Q: The target is the regulatory protein RecX from Bacteroidota, or possibly one domain of it: MAFKREPIHDLKQAGLVARKYCDYQERCHSEVLKRLRDMGLGQAACDSLLGELIIEGYLSESRFALAYASGKCRIKHWGPYKITHALRQKHVDEGCITEALKPLMDEAFPEALQALMTRRLARIPSSESSSERKNNVWKYANTYGYAGDDIARTWALLKGG

The starting design is a minibinder of 63 residues: MTEAEERRERMRRVLLEMARESGSPEAIEVAERAVEALDQLDEDADGEDEFYDRAFDAVVAAL

Backbone model:
Amino acid sequence: MAFKREPIHDLKQAGLVARKYCDYQERCHSEVLKRLRDMGLGQAACDSLLGELIIEGYLSESRFALAYASGKCRIKHWGPYKITHALRQKHVDEGCITEALKPLMDEAFPEALQALMTRRLARIPSSESSSERKNNVWKYANTYGYAGDDIARTWALLKGG
Amino acid sequence: MTEAEERRERMRRVLLEMARESGSPEAIEVAERAVEALDQLDEDADGEDEFYDRAFDAVVAAL
């Protein structure tokens, strides 16, 4: 006896999965589209279902970008460049990225950078020179996506305090 | 309850509800095993997110 997958049945199941996927956590458009494609939906069905989810409020690029940026900064101490790069890889538009970073600039990023550099500095052997320690901490902070000017400013605060 | 514990509870609920709503006995069994594995997971924000996505995918594959 033949197994049959009707378009309506598959679309209803895809809708269930997609809504649950969004219910758990804020999602960007590209993540949801990938899930829909992985379930075997054609391009038109993916676009249509994504549109439904957006209209129903299951996902929002702005909410996603805000949650992502805040979480990466506060928990992982990622800097603006690393967060921006990751959001671009997820195809989040530049406007959403800019607005997501904005509330973190005055306090959260400076605090995260200071914590990051302090943690790294505490791990460097005392046998390293002052110049070697500075270079070590600088490279570490730069890997986390902080600009040289911010790193320099934070370094001055750590030495002057 | 910590943020990680709240996420774990939420994912537990999502996996079981999705499987139950599908009516698939296989999906329900996979969801129950995934929930058990999540309960044994040590906290790690990056590794935890990846594990949750894999658990979700496993249930979806069984639908």

Where do they meet?

A: The site centers on the target's Val17, Lys20, Tyr21 and Tyr24, all helical, with Arg27, Arg35 and Lys76 supplying further positive charge. The binder faces it with its first and third helices. Every structure and outcome here is computed by a prediction model, and no binding has been measured.

Q: What happens when the binder's Leu63, at the end of the chain, goes to Met?

A: Predicted binding is greatly improved, and this mutant becomes the working design. Leu63 only grazes the target's Gln13 and Val17, while methionine settles against both, probably because its flexible, unbranched side chain reaches further. Elsewhere, binder Arg7 comes to rest on target Tyr24 and the backbone of binder Ser22 hydrogen-bonds to Gln13, although binder Asp53 loses its salt bridge to target Arg27.

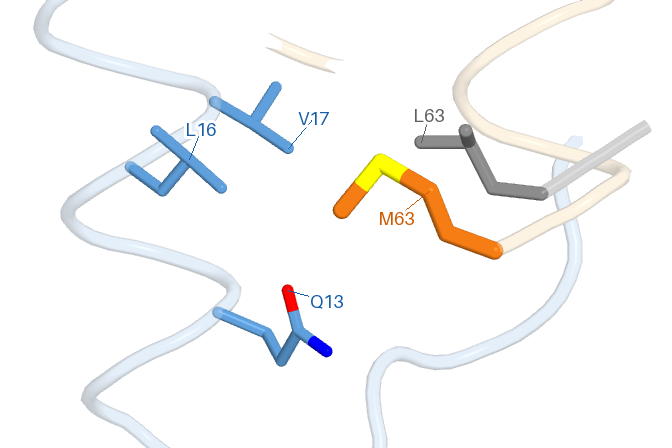
Leu63 to Met, with the old side chain in gray, the new one in orange and the target's Gln13, Leu16 and Val17 in blue. Only one of the repeated predictions is pictured each time, with dashes for its possible hydrogen bonds; the text follows the consensus of the predictions, so the two can differ.

Q: And Ala61 to Leu, in the binder's third helix?

A: The mutation is predicted to be neutral and is not kept. Neither side chain makes lasting contact with the target, so the extra hydrophobic bulk seems to go unused.

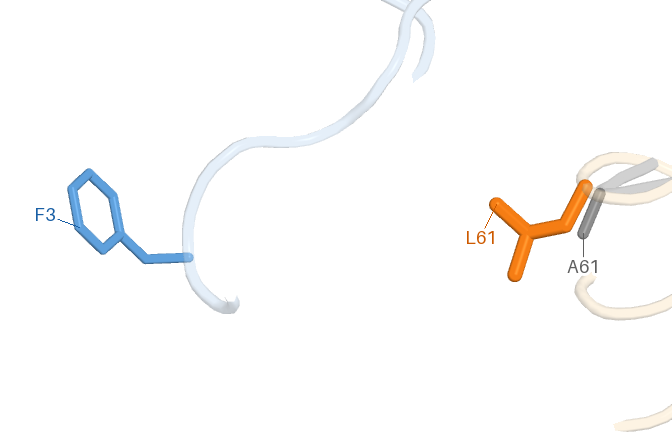
Ala61 to Leu, with the target's Phe3.

Q: How does Glu21 to Val fare in the first helix?

A: It comes out far behind in the prediction. Binder Glu21 lies against target Leu16 and forms a salt bridge with target Lys20. Valine keeps the Leu16 contact but has no charge to offer the lysine, which likely explains much of the loss. The hydrogen bond from binder Ser22 to target Gln13 also disappears.

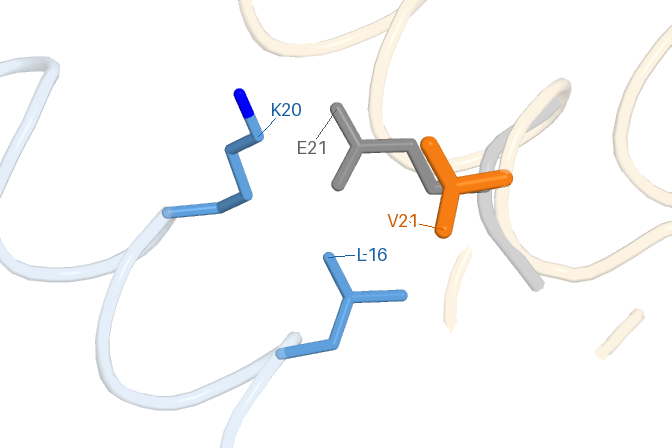
Glu21 to Val, with the target's Leu16 and Lys20.

Q: What about Met11 to Arg, in the same helix?

A: Predicted binding is reduced. Met11 packs against the target's Tyr24, and arginine does too, even adding a hydrogen bond to it. The contacts don't explain the drop, though a charged group may be costly to bury beside the ring.

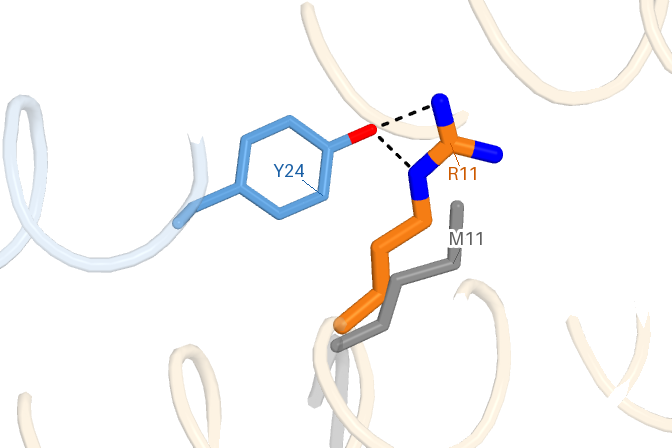
Met11 to Arg, with the target's Tyr24.

Q: Suppose Tyr52, in the binder's third helix, goes to Val.

A: That is predicted to be deleterious. Both residues touch target Tyr24, but a short, branched valine presumably covers less of it and suits a helix less well. Binder Ser22 again loses its hydrogen bond to target Gln13.

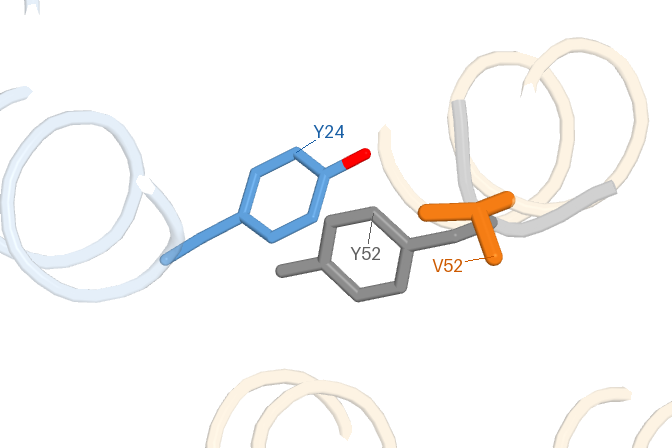
Tyr52 to Val, with the target's Tyr24.

Q: And Phe56 to Leu, one turn along?

A: Predicted binding is sharply reduced. The binder's Phe56 sits among the target's Val17, Lys20, Tyr21 and Arg35. With leucine, the model cannot place the binder reliably, so there are no new contacts to compare. A smaller side chain without the flat ring may leave this space poorly filled.

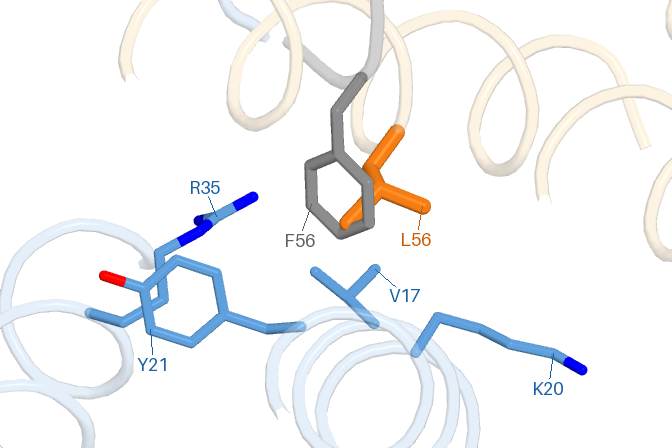
Phe56 to Leu, with the target's Val17, Lys20, Tyr21 and Arg35.

Q: What does Asp53 to Glu do in that helix?

A: It comes out ahead in the prediction and joins Met63 in the working design. Neither residue holds a steady contact with the target in this comparison, so the reason is uncertain. Glutamate favors helices more than aspartate does and carries its charge further out, and either could help.

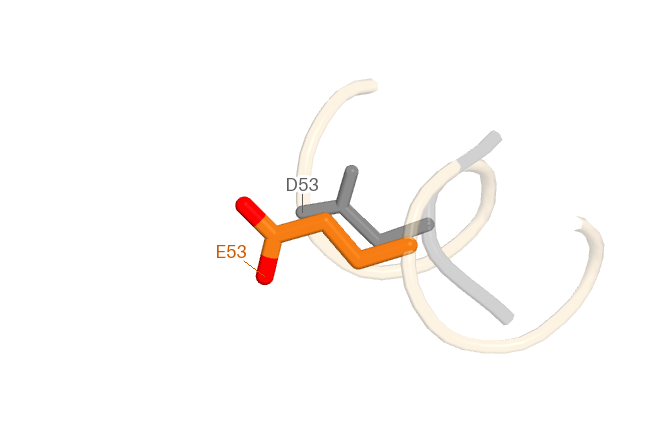
Asp53 to Glu, with no target residue near enough to show.

Q: How about Asp49 to Trp, also in the third helix?

A: The mutation is predicted to be deleterious. Binder Asp49 hydrogen-bonds to target Tyr24, whereas tryptophan spreads over the target's Tyr24, Gln25 and Arg27. Binder Arg10 also loses its hydrogen bond to the Tyr24 backbone. The wider packing apparently fails to make up for those polar contacts.

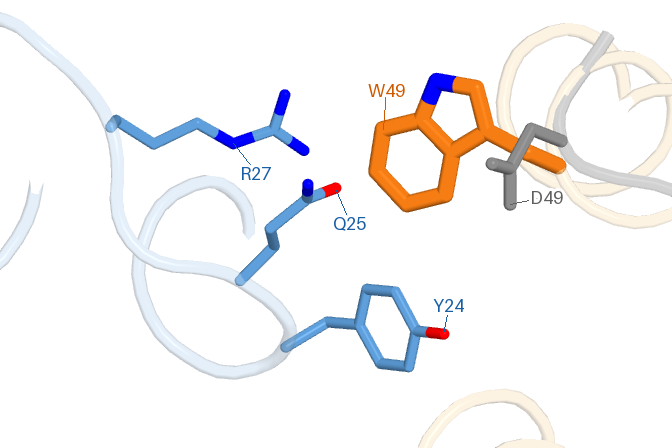
Asp49 to Trp, with the target's Tyr24, Gln25 and Arg27.

Q: What of Glu26 to Ala, in the binder's second helix?

A: Predicted binding is essentially unchanged, so Glu26 stays. Neither residue engages the target steadily, which suggests that this charge contributes little to the interface.

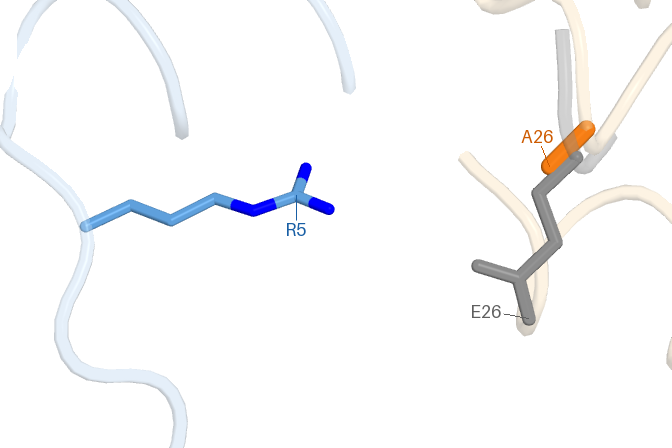
Glu26 to Ala, with the target's Arg5.

Q: Back at position 52, what does Tyr52 to Met give?

A: It comes out about level in the prediction and is not carried forward. Methionine packs on target Tyr24 as tyrosine does, though binder Arg7 slips off that ring. Set beside valine, this suggests that a long enough side chain can serve without being aromatic.

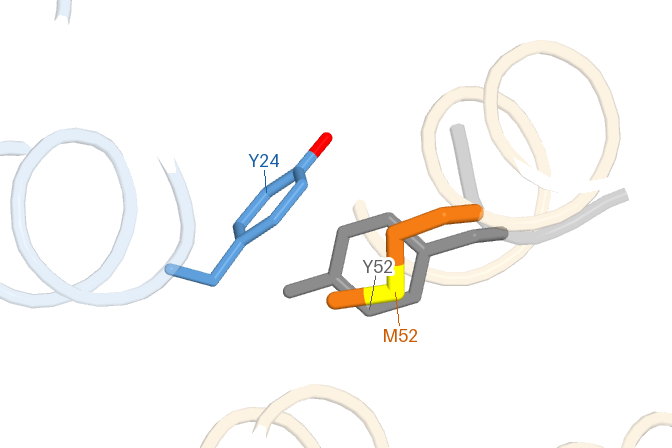
Tyr52 to Met, with the target's Tyr24.

Q: And Arg7 to Tyr, early in the first helix?

A: This mutant falls behind in the prediction. Tyrosine keeps the arginine's packing against target Tyr24 and adds a hydrogen bond to it, while binder Met18 gains contact with target Leu16. Those gains leave the setback unexplained.

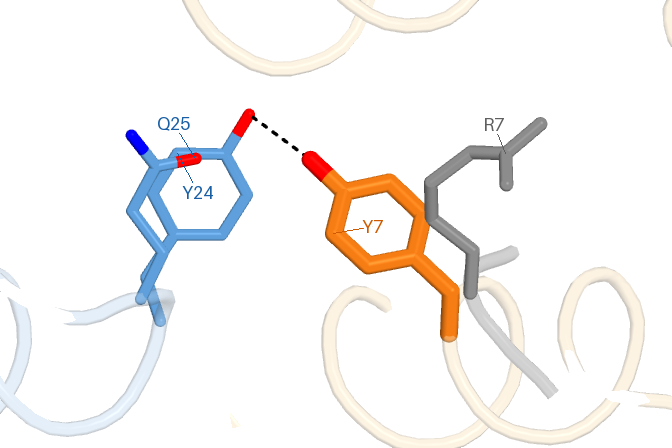
Arg7 to Tyr, with the target's Tyr24 and Gln25.

Q: Does Ala62 to Ile, near the end of the third helix, matter?

A: It is predicted to be neutral, and alanine stays. Although it is next to the binder's Met63, position 62 makes no persistent target contact with either side chain.

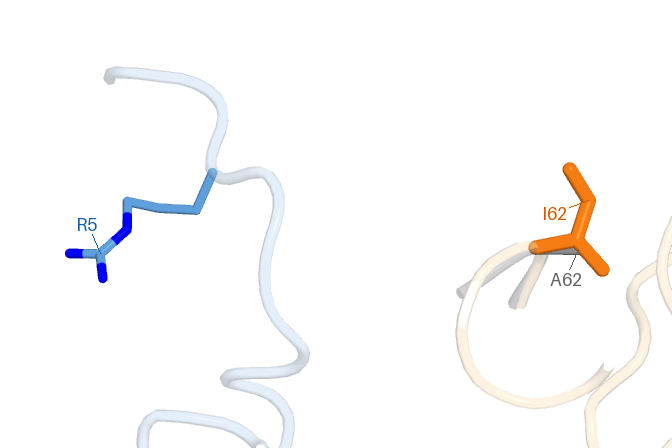
Ala62 to Ile, with the target's Arg5.

Q: What follows from Asp57 to Trp, in the same helix?

A: Predicted binding is about the same, and Asp57 is retained. Its salt bridge with target Arg35 gives way to packing against the target's Val17, Tyr21, Arg35 and Met39, while binder Phe56 loses touch with Arg35. The gains and losses seem to cancel.

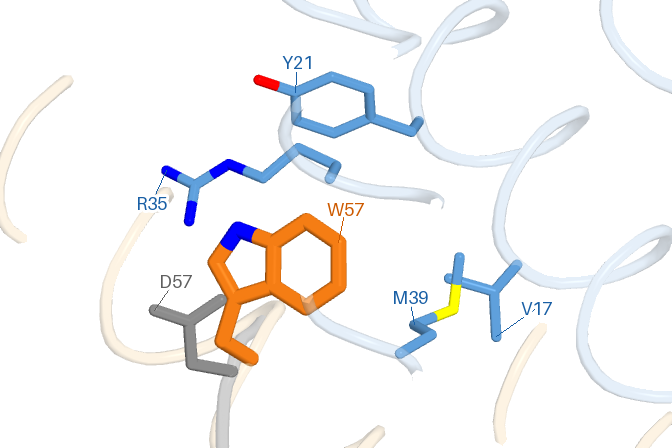
Asp57 to Trp, with the target's Val17, Tyr21, Arg35 and Met39.

Q: What if Phe56 goes to Trp?

A: That is predicted to be strongly deleterious. Tryptophan still touches the target's Val17 and Tyr21, but no longer Lys20 or Arg35. The binder's Arg7, Ser22 and Asp57 also lose their contacts with target Tyr24, Gln13 and Arg35, respectively. The larger ring may fit badly enough to shift the whole binder.

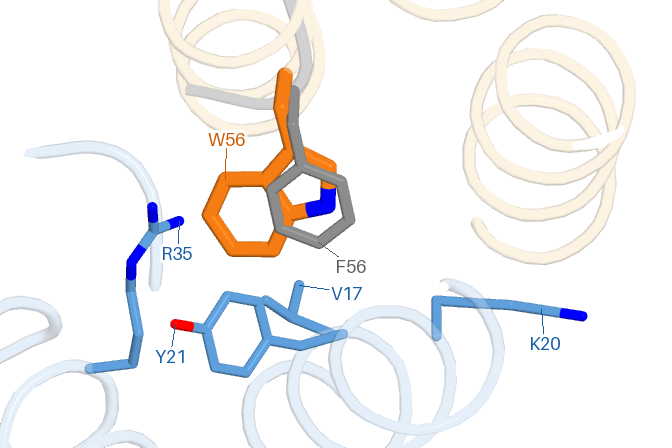
Phe56 to Trp, with the target's Val17, Lys20, Tyr21 and Arg35.

Q: And Phe56 to Glu?

A: Predicted binding is greatly reduced. Glutamate touches target Val17 and forms a salt bridge with Arg35, but gives up the packing on Lys20 and Tyr21. The binder's Asp49, Glu53 and Val60 pick up target Arg27, Tyr21 and Ile8, respectively, while Ser22 lets go of Gln13. Together with leucine and tryptophan, this points to a space that suits phenylalanine's particular size and shape.

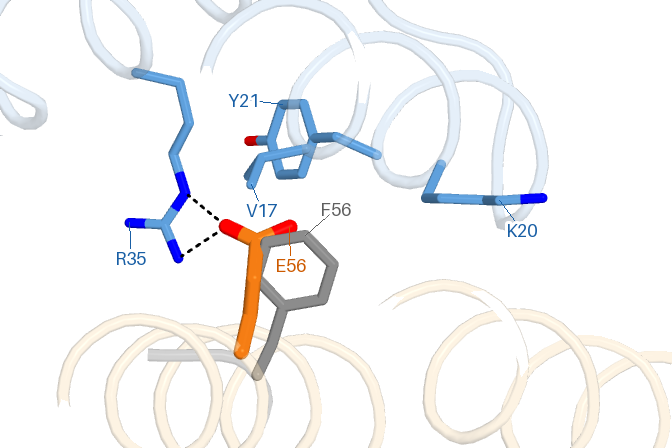
Phe56 to Glu, with the target's Val17, Lys20, Tyr21 and Arg35.

Q: How does Tyr52 to Phe turn out?

A: It is predicted to be beneficial and enters the working design. Without the hydroxyl, the ring packs against the target's Tyr21 as well as Tyr24. Binder Glu53 now lies against Tyr21 and hydrogen-bonds to it, and binder Met18 reaches target Leu16. A fully nonpolar ring may sit more snugly than tyrosine while covering more than valine or methionine can.

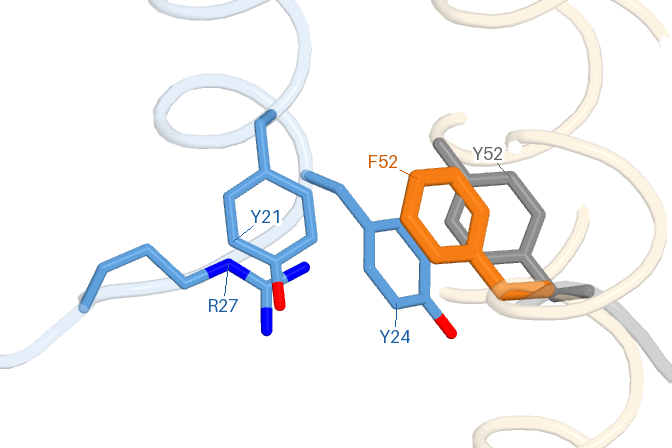
Tyr52 to Phe, with the target's Tyr21, Tyr24 and Arg27.

Q: What about Arg54 to Gln, in the third helix?

A: Predicted binding is practically unchanged, and Arg54 remains. Neither side chain has a stable partner on the target, so removing the charge appears to matter little.

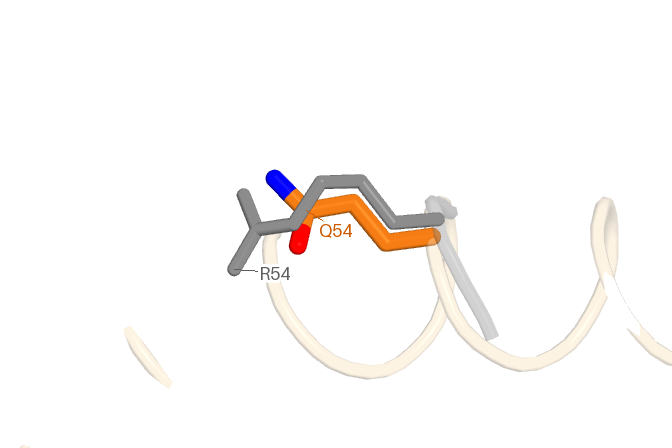
Arg54 to Gln, with no target residue near enough to show.

Q: Which design is best overall?

A: The one combining Leu63 to Met, Asp53 to Glu and Tyr52 to Phe. It comes out far ahead of the start in the prediction, with a confidently modelled interface.

Its sequence is: MTEAEERRERMRRVLLEMARESGSPEAIEVAERAVEALDQLDEDADGEDEFFERAFDAVVAAM

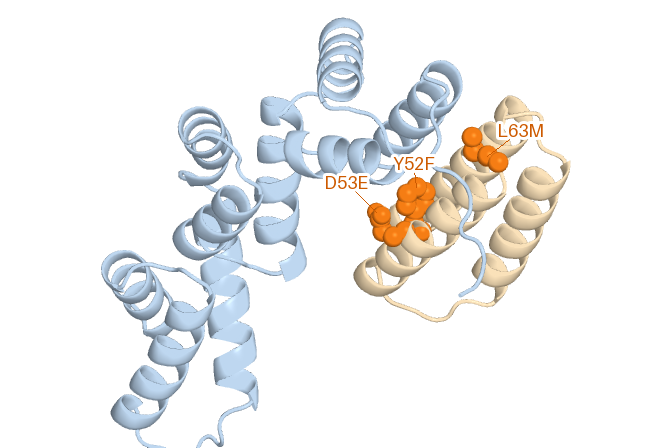
The final complex, with the target in pale blue, the binder in pale orange and the side chains that differ from the start as orange spheres.

Q: What does this target want from a binder?

A: The predictions favor a closely fitted hydrophobic center. On the binder, that means phenylalanine at 56 among the target's Val17, Lys20, Tyr21 and Arg35, phenylalanine at 52 against Tyr21 and Tyr24, and methionine at 63 on Gln13 and Val17. The binder's Met11, Val14, Met18 and Val60 complete the packing.

Around that center they favor acidic side chains. Binder Glu17 and Glu21 pair with target Lys20, Asp46 with Lys76, and Glu53, in the final model, with Arg27 and Arg35. Asp57 also pairs with Arg35, though tryptophan does about as well there. Target Tyr24 is further held by the binder's Arg7, Arg10 and Asp49.

The predictions argue against replacing the binder's Phe56, shrinking position 52 to valine or trading Glu21 for valine. They also disfavor Tyr7, Arg11 and Trp49 around target Tyr24, despite the contacts these add. The mutations at binder positions 26, 54, 61 and 62, which lack steady target contact, make little predicted difference.